# Antibody variants against a Pseudomonas carrier domain

The target is a carrier domain-containing protein from an unclassified Pseudomonas.

Target sequence: MEAKVVGLIEEAMEADEGTLTVDQALDWDSIALVTFMAMADEHLNKTLSASRLNKCVTVRDVITLVSE

Starting antibody Fv, numbered sequentially along each chain: VH: EVQLQQSGAELVRPGASVKLSCTASGFTITDYAIHWVKQRPEQGLEWIGRILPKRNNIRYAPKFQDKATITADTSSNTAYLQLSSLTSEDTAVYYCTRSPITNYFLLDYWGQGTTLTVSS VL: DIQMTQTTSSLSASLGDRVTISCRASQDLLKLLNWYQQKPDGTVKLLIYYTNKLQSGVPSRFSGSGSGTDYSLTISNLEQEDIATYFCQQGYEAPPTFGGGTKVEIK

The predicted pose of the binder on its target:
């Protein structure tokens, strides 16, 4: 789950595979945010709140949100 | 050329069901999301729901959860909207539209609309 | 649900005029705001996405701007074919919601 979520974050941000760490600050724009929401719905069958996702500061925060 | 061709106008009685169709050309529906939108003059545009045909993943707006059924037939490249227990409130124009699978809320191409009239 | 408001329901303008249509959201959209054109025959087309990006095939006289809760669509040189109703739509959170529309007429 954790590694899969990190991979989706990397893909949505167009970041190189394997470069994000869980404590890293999440430096993404709103297009990356919406892209990640679509990927979570498609690949994880998880409907995320955009406003809650926008409050995430680190990669770990996103992992926690997806795991709820 | 991307096109969404919708079925023709419907005149139906209250209490009946109707199934509207939306056939894609110029793209394969399994590569996109297909959405349905309702329009009434006084109520504006309302999103009904969408399907991801590739995995048959379907989402509805809460107010349409018990009214609408969205399906797709990938072999005919067609999406469907079925409306049940019809009332006068269902009289509207219904659009199908598509979005990229990476941005579900970007409705980039629209069908021509299907007029549904529910009349006694 | 995010409420989208277009306070001007209709406007009349002359050919060649600069027309600006406003759209307000009940919360910050992070620029995830789209504009659609509905012709009198019911045909709907995407004009602008992500606040200011022009869809392929859309004339450059259309432009968009805004941030936060306040957005606008501008037609720099109104033409006869621009007679239509214009809808804003938020693409931030489900369900996607639309403004009530602004009908543009030639006087």
């Amino acid at each position: 789950m954790e590694a899969k979520v990190v991979g989706l974050i990397e893909e949505a941000m167009e970041a190189d595979e394997g470069t994000l760490t869980v404590d890293q600050a999440l430096d993404w724009d709103s297009i990356a945010l919406v892209t990640f929401m679509a990927m979570a719905d498609e690949h994880l069958n998880k409907t995320l709140s955009a406003s809650r996702l926008n409050k995430c500061v680190t990669v770990r925060d996103v992992i926690t949100l997806v795991s709820e | 050329e991307v096109q969404l061709q919708q079925s023709g106008a419907e005149l139906v009685r209250p209490g009946a069901s109707v199934k509207l169709s939306c056939t894609a050309s110029g793209f394969t529906i399994t590569d996109y999301a297909i959405h349905w939108v309702k329009q009434r003059p006084e109520q504006g545009l309302e999103w009904i729901g969408r399907i991801l045909p590739k995995r048959n993943n379907i989402r509805y707006a809460p107010k349409f959860q018990d009214k609408a059924t969205i399906t797709a037939d990938t072999s005919s490249n067609t999406a469907y909207l079925q409306l049940s227990s019809l009332t006068s409130e269902d009289t509207a124009v219904y659009y199908c539209t598509r979005s990229p699978i990476t941005n579900y809320f970007l409705l980039d191409y629209w069908g021509q609309g299907t007029t549904l009239t529910v009349s006694s | 649900d995010i409420q989208m408001t277009q306070t001007t329901s209709s406007l009349s303008a002359s050919l060649g005029d600069r027309v600006t249509i406003s759209c307000r959201a009940s919360q910050d959209l992070l620029k995830l705001l789209n504009w659609y054109q509905q012709k009198p025959d019911g045909t709907v087309k995407l004009l602008i996405y992500y606040t200011n990006k022009l869809q392929s095939g859309v004339p450059s006289r259309f432009s968009g701007s805004g941030s936060g809760t306040d957005y606008s669509l501008t037609i720099s040189n109104l033409e006869q074919e621009d007679i239509a109703t214009y809808f804003c739509q938020q693409g931030y959170e489900a369900p996607p919601t639309f403004g009530g529309g602004t009908k543009v007429e030639i006087k």

All structures and binding outcomes here are computed predictions, not laboratory measurements.

## The heavy loops and light CDR-L3

What does heavy p.Asn57His/p.Ile101Val/p.Thr102Lys do? Heavy Asn57 hydrogen-bonds to the backbone of target Asp41, while heavy Ile101 and Thr102 only graze the helix around target Ala38. The modelled interaction gets stronger, and this variant becomes the parent sequence. Heavy His57 keeps the bond, packs against target Asp41 and bonds to Asn45. Heavy Lys102 forms a salt bridge with target Glu11 and lies against Thr35 and Met39, while heavy Val101 stays peripheral. Positive charge plausibly suits this acidic target, but no mutation is tested alone.

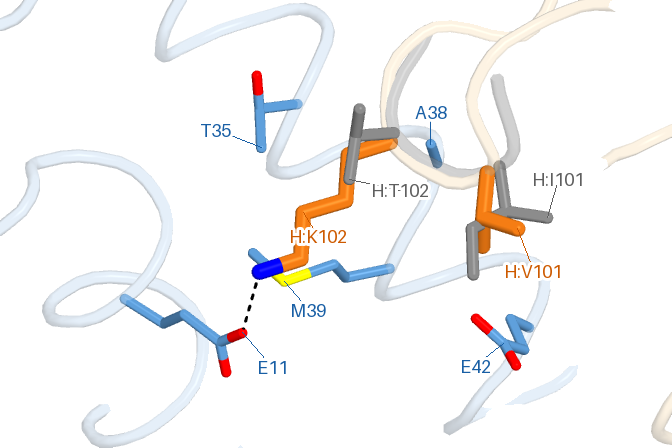
Heavy p.Ile101Val/p.Thr102Lys near target Glu11, Thr35 and Met39, with old side chains gray, new ones orange and target residues blue. These views use one predicted model apiece and draw its polar contacts as dashes; the text follows the consensus of the predictions, so the two can differ.

How does light p.Tyr92Asn fare? Light Tyr92 rests on target Ala50. The modelled interaction is about the same, so the parent sequence stays. Light Asn92 bonds to target Ser51 and the Ala50 backbone, perhaps offsetting the lost ring.

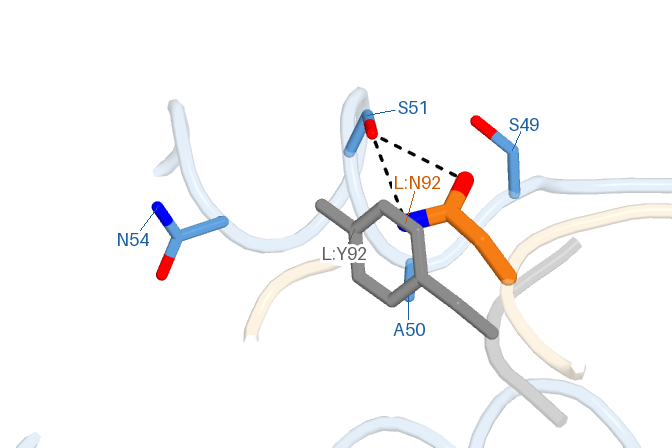
Light p.Tyr92Asn near target Ala50 and Ser51.

What about reverting with heavy p.His57Asn? Heavy His57 contacts target Asp41 and Asn45. The modelled interaction hardly changes, and histidine stays. Asparagine keeps the bond to the target Asp41 backbone, which seems sufficient here and suggests that the earlier gain comes from heavy CDR-H3.

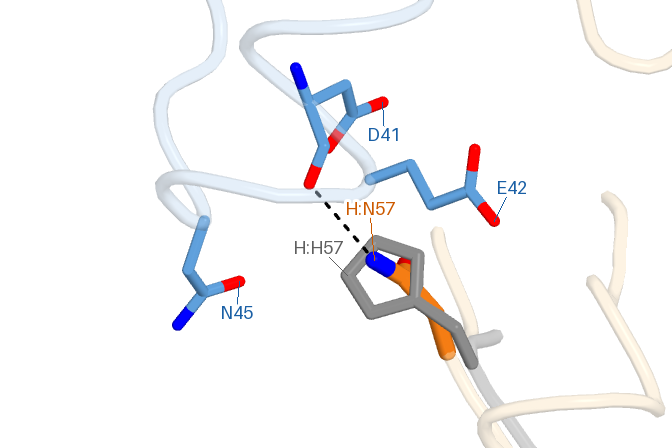
Heavy p.His57Asn near target Asp41 and Asn45.

What happens with heavy p.Arg59Leu? Heavy Arg59 forms a salt bridge with target Asp41 and hydrogen-bonds to Asn45 and Thr47. The modelled interaction gets weaker, so the mutation is dropped. Leucine makes no lasting target contact, probably because it lacks arginine's reach, charge and hydrogen-bond donors.

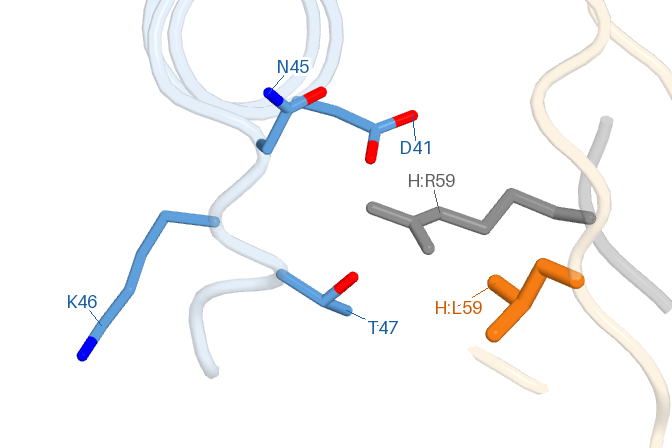
Heavy p.Arg59Leu near target Asp41, Asn45 and Thr47.

## Light CDR-L1 and both sides of the interface

What follows from light p.Leu32His? Light Leu32 sits against target Ser30 and Val34. The modelled interaction gets far weaker, and leucine stays. No reliable binding arrangement emerges; a polar ring may fit poorly against the hydrophobic target valine.

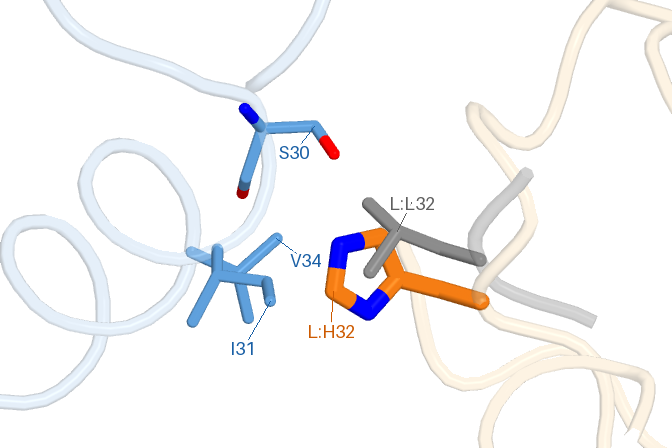
Light p.Leu32His near target Ser30, Ile31 and Val34.

How does heavy p.Arg59Pro combine with light p.Leu32Pro/p.Glu93Phe? Heavy Arg59 pairs with target Asp41, light Leu32 covers target Ser30 and Val34, and light Glu93 bonds to target Ser49 and the Ala50 backbone. The modelled interaction is much weaker, and the variant is discarded. Its placement is uncertain. Three contacting side chains go at once and prolines may distort the loops, so the blame cannot be divided.

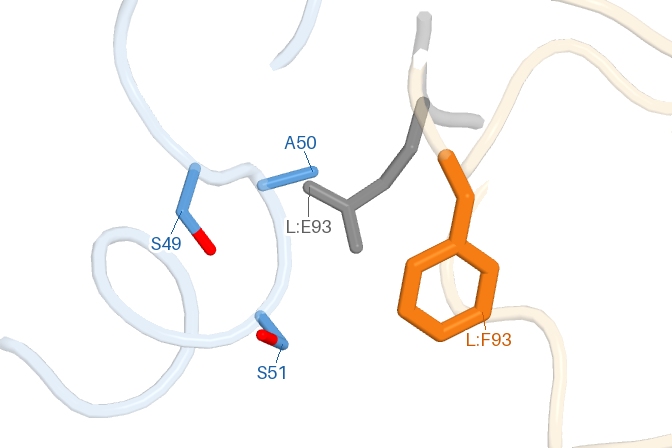
Light p.Glu93Phe near target Ser49, Ala50 and Ser51, with the variant laid onto the earlier design's pose.

## The heavy chain around target Glu42

Does heavy p.Leu52Gln make a difference? Heavy Leu52 leans on target Glu42. The modelled interaction holds roughly steady, leaving the parent sequence in place. Glutamine only brushes the glutamate, so its polar group apparently goes unused.

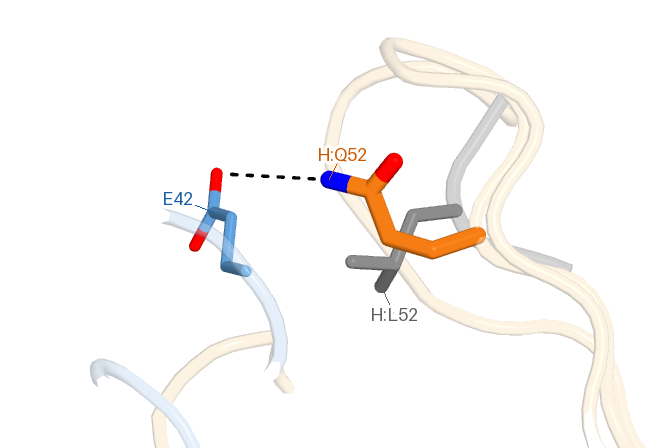
Heavy p.Leu52Gln beside target Glu42.

And heavy p.Leu52Ser, replacing the same leucine against target Glu42? The modelled interaction gets stronger, and serine is carried forward. It hydrogen-bonds to target Glu42, as heavy His57 and Tyr104 now do too. A small polar side chain may give the glutamate room to meet these partners.

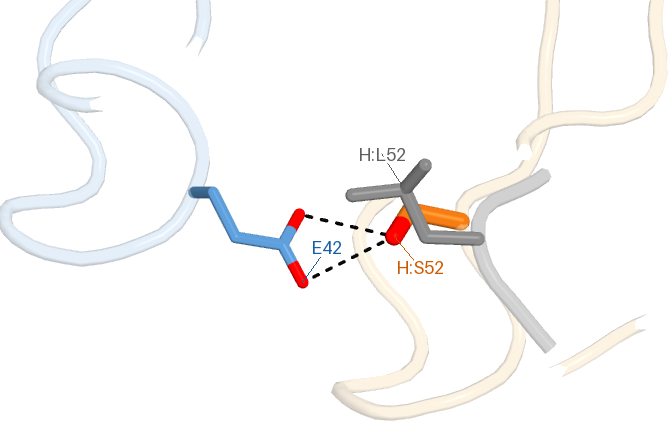
Heavy p.Leu52Ser beside target Glu42.

What does heavy p.Tyr104Pro change? Heavy Tyr104 lies against target Ala38 and Asp41 and bonds to Glu42. The modelled interaction strengthens, and proline joins the parent sequence. It nestles against target Val34, Thr35 and Ala38, and heavy Lys102 now reaches target Glu14. Close packing and a stiffer loop may outweigh the lost hydrogen bonds, including that of heavy Ser52.

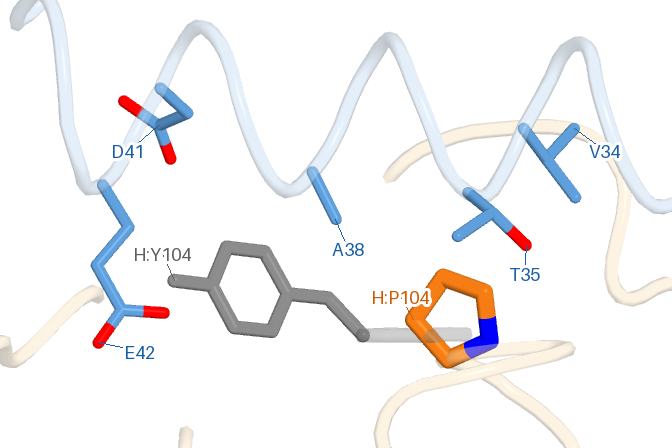
Heavy p.Tyr104Pro near target Val34, Thr35, Ala38 and Glu42.

## Light CDR-L3 and target Met37

What comes of heavy p.Arg59Lys with light p.Gly91Asn/p.Tyr92Val? Heavy Arg59 engages target Asp41 and Asn45, light Gly91 skims target Val34, and light Tyr92 contacts target Ala50 and Ser51. The modelled interaction weakens greatly, so none is kept. The antibody shifts, heavy Lys59 fails to keep the salt bridge, and light Asn91 grazes target Val34 and Met37. Light Val92 still contacts target Ala50 and Ser51. This variant alone cannot separate the causes.

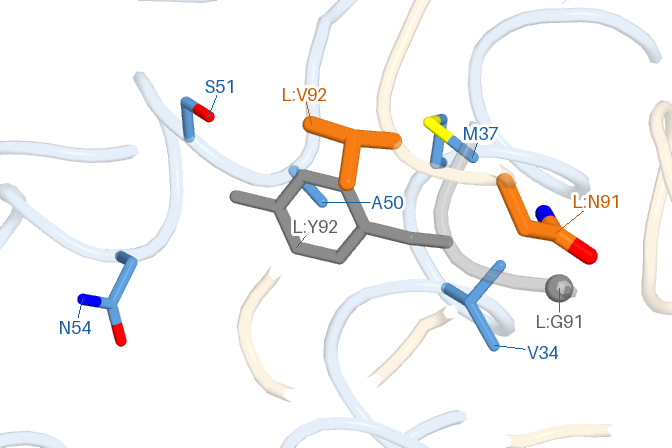
Light p.Gly91Asn/p.Tyr92Val near target Val34, Met37, Ala50 and Ser51.

What does light p.Gly91Asn do alone? The glycine has only marginal contact with target Val34. The modelled interaction gets far weaker, with no dependable placement, and glycine stays. This mutation could account for the previous loss by itself. The loop may need glycine's small size or backbone freedom.

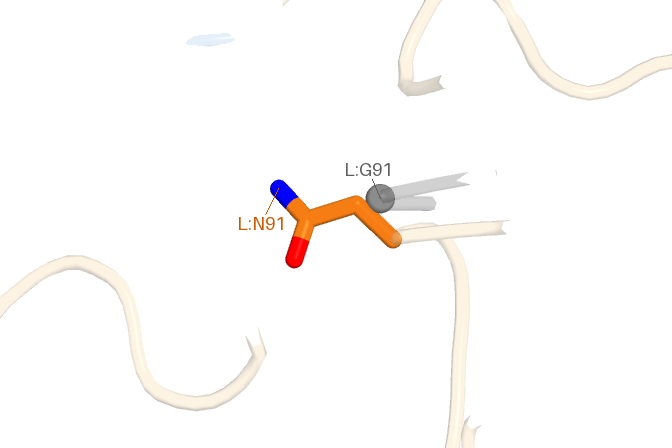
Light p.Gly91Asn, with no target residue close enough to be drawn.

How about light p.Ala94Val? Light Ala94 has no consistent target contact. The modelled interaction gets stronger, and valine enters the parent sequence. It just reaches target Met37, while heavy Arg55 loses a salt bridge to target Glu42. The contacts do not readily explain the gain.

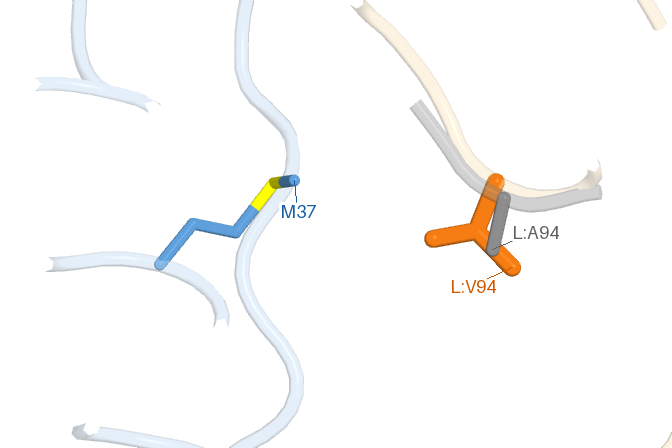
Light p.Ala94Val beside target Met37.

## The loops along the target's central helix

What is the effect of heavy p.Arg50Lys? Heavy Arg50, initially salt-bridged to target Asp41, now only brushes it and Ala38. The modelled interaction is far weaker, so arginine remains. Lysine does form a salt bridge with target Asp41, but heavy Asn103 loses its backbone bond to target Thr35. Arginine may support the neighbouring loops, though the contacts leave so large a loss unexplained.

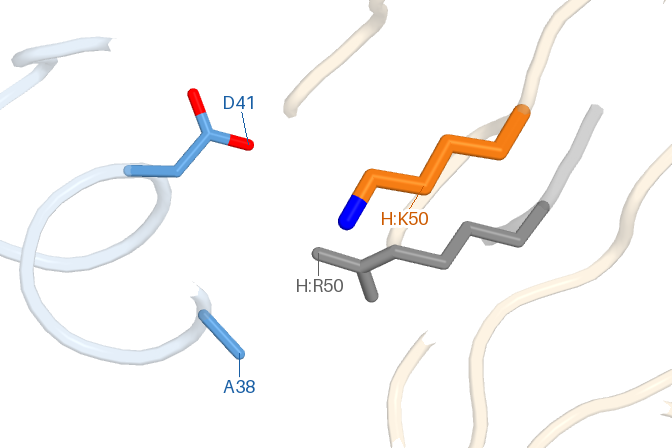
Heavy p.Arg50Lys near target Ala38 and Asp41.

What does heavy p.His57Asn do in the current parent sequence? Heavy His57 bonds to the target Asp41 backbone and packs against Asp41 and Glu42. The modelled interaction gets much weaker, with no trustworthy arrangement, and histidine is retained. Since this mutation was neutral earlier, the intervening changes, perhaps the loss of heavy Leu52 and Tyr104, seem to make the ring's packing more important.

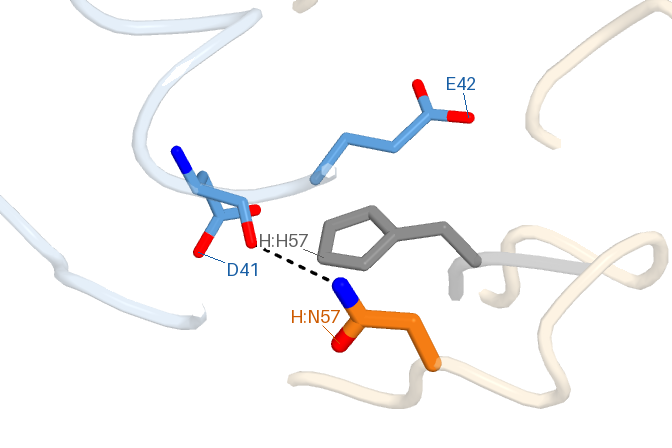
Heavy p.His57Asn near target Asp41 and Glu42.

How does heavy p.Ser52Thr fare with light p.Tyr92Ile/p.Val94Pro? Heavy Ser52 and light Val94 only skim target Glu42 and Met37 respectively, and light Tyr92 rests on target Ala50. The modelled interaction weakens sharply, and the variant is set aside. Heavy Thr52 bonds to target Glu42, light Ile92 still meets target Ala50, and light Pro94 grazes target Thr47. Heavy His57 loses its bond to the target Asp41 backbone, which may matter, but no single mutation can be blamed.

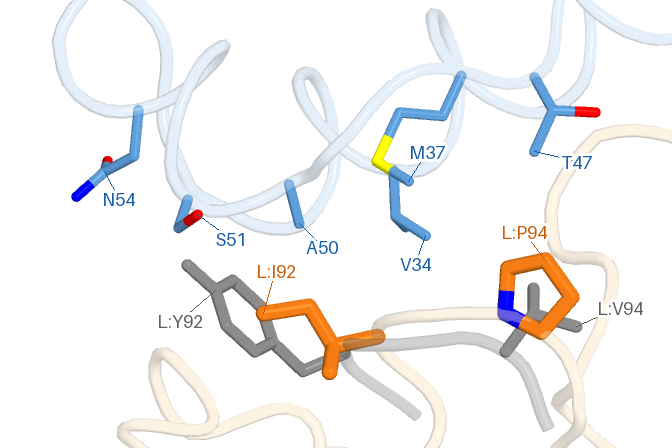
Light p.Tyr92Ile/p.Val94Pro near target Met37, Thr47 and Ala50.

What happens with heavy p.His57Gln? The histidine contacts target Asp41 and Glu42. The modelled interaction becomes far weaker, so the parent sequence stands. Glutamine packs against target Glu42 but loses Asp41, suggesting that a flexible amide cannot replace the ring in this setting.

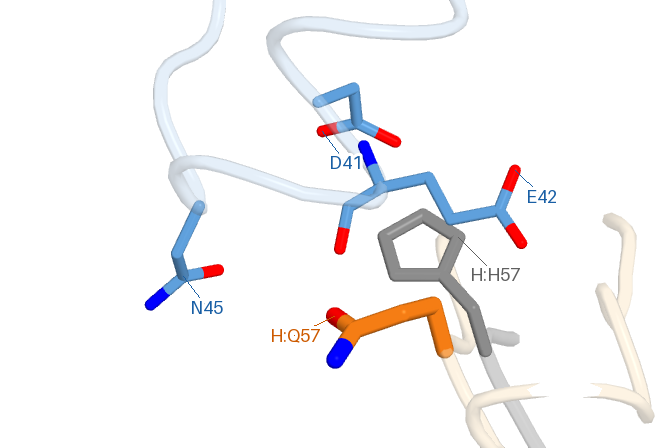
Heavy p.His57Gln near target Asp41, Glu42 and Asn45.

What does heavy p.Asn103Asp bring? Heavy Asn103 lies against target Ile31, and its backbone bonds to target Thr35. The modelled interaction gets much weaker, and asparagine stays. No convincing placement is found. The shape is similar, so the likely problem is negative charge beside a hydrophobic residue on an acidic target.

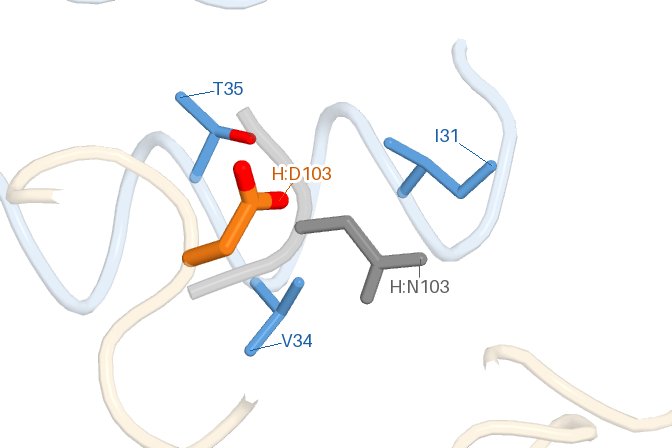
Heavy p.Asn103Asp near target Ile31, Val34 and Thr35.

## What the predictions favor

The best design carries heavy p.Leu52Ser/p.Asn57His/p.Ile101Val/p.Thr102Lys/p.Tyr104Pro and light p.Ala94Val. Its modelled interaction is far stronger than the starting antibody's, and its interface is predicted with confidence.

Final sequence: VH: EVQLQQSGAELVRPGASVKLSCTASGFTITDYAIHWVKQRPEQGLEWIGRISPKRNHIRYAPKFQDKATITADTSSNTAYLQLSSLTSEDTAVYYCTRSPVKNPFLLDYWGQGTTLTVSS VL: DIQMTQTTSSLSASLGDRVTISCRASQDLLKLLNWYQQKPDGTVKLLIYYTNKLQSGVPSRFSGSGSGTDYSLTISNLEQEDIATYFCQQGYEVPPTFGGGTKVEIK

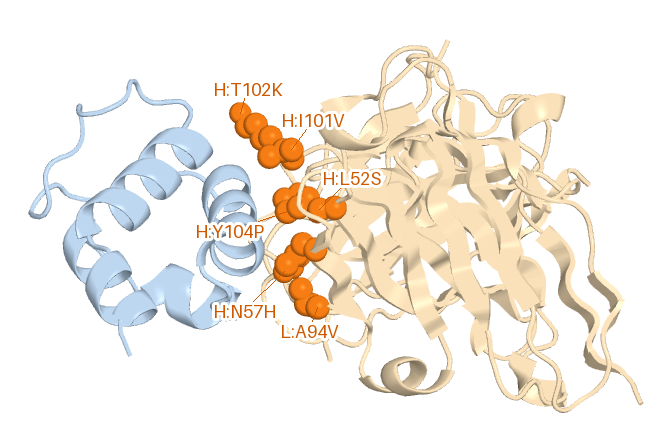
The final complex, with the target pale blue, the antibody pale orange and side chains that differ from the start as orange spheres.

Around target Asp41 and Glu42, the predictions favor arginine at heavy 50 and 59, a small polar serine at heavy 52 and, in the final setting, histidine at heavy 57. Along target Ile31 to Ala38, they favor nonpolar packing from heavy Pro104 and light Leu32, with neutral asparagine at heavy 103. Heavy Lys102 supplies a positive partner for target Glu14, although its benefit is never isolated.

Light Leu30 and Tyr50, both untested, hold target Ser30, and light Glu93 bonds to the backbone of target Ala50 and Ser51. Nearby, the predictions favor glycine at light 91 and valine at light 94, while light 92 accepts asparagine in an early parent sequence.

The changes to avoid are negative charge at heavy 103, a polar ring at light 32, asparagine at light 91 and loss of either favored arginine. A new salt bridge does not guarantee a stronger modelled interaction, and a mutation that is harmless in one parent sequence can be costly in another.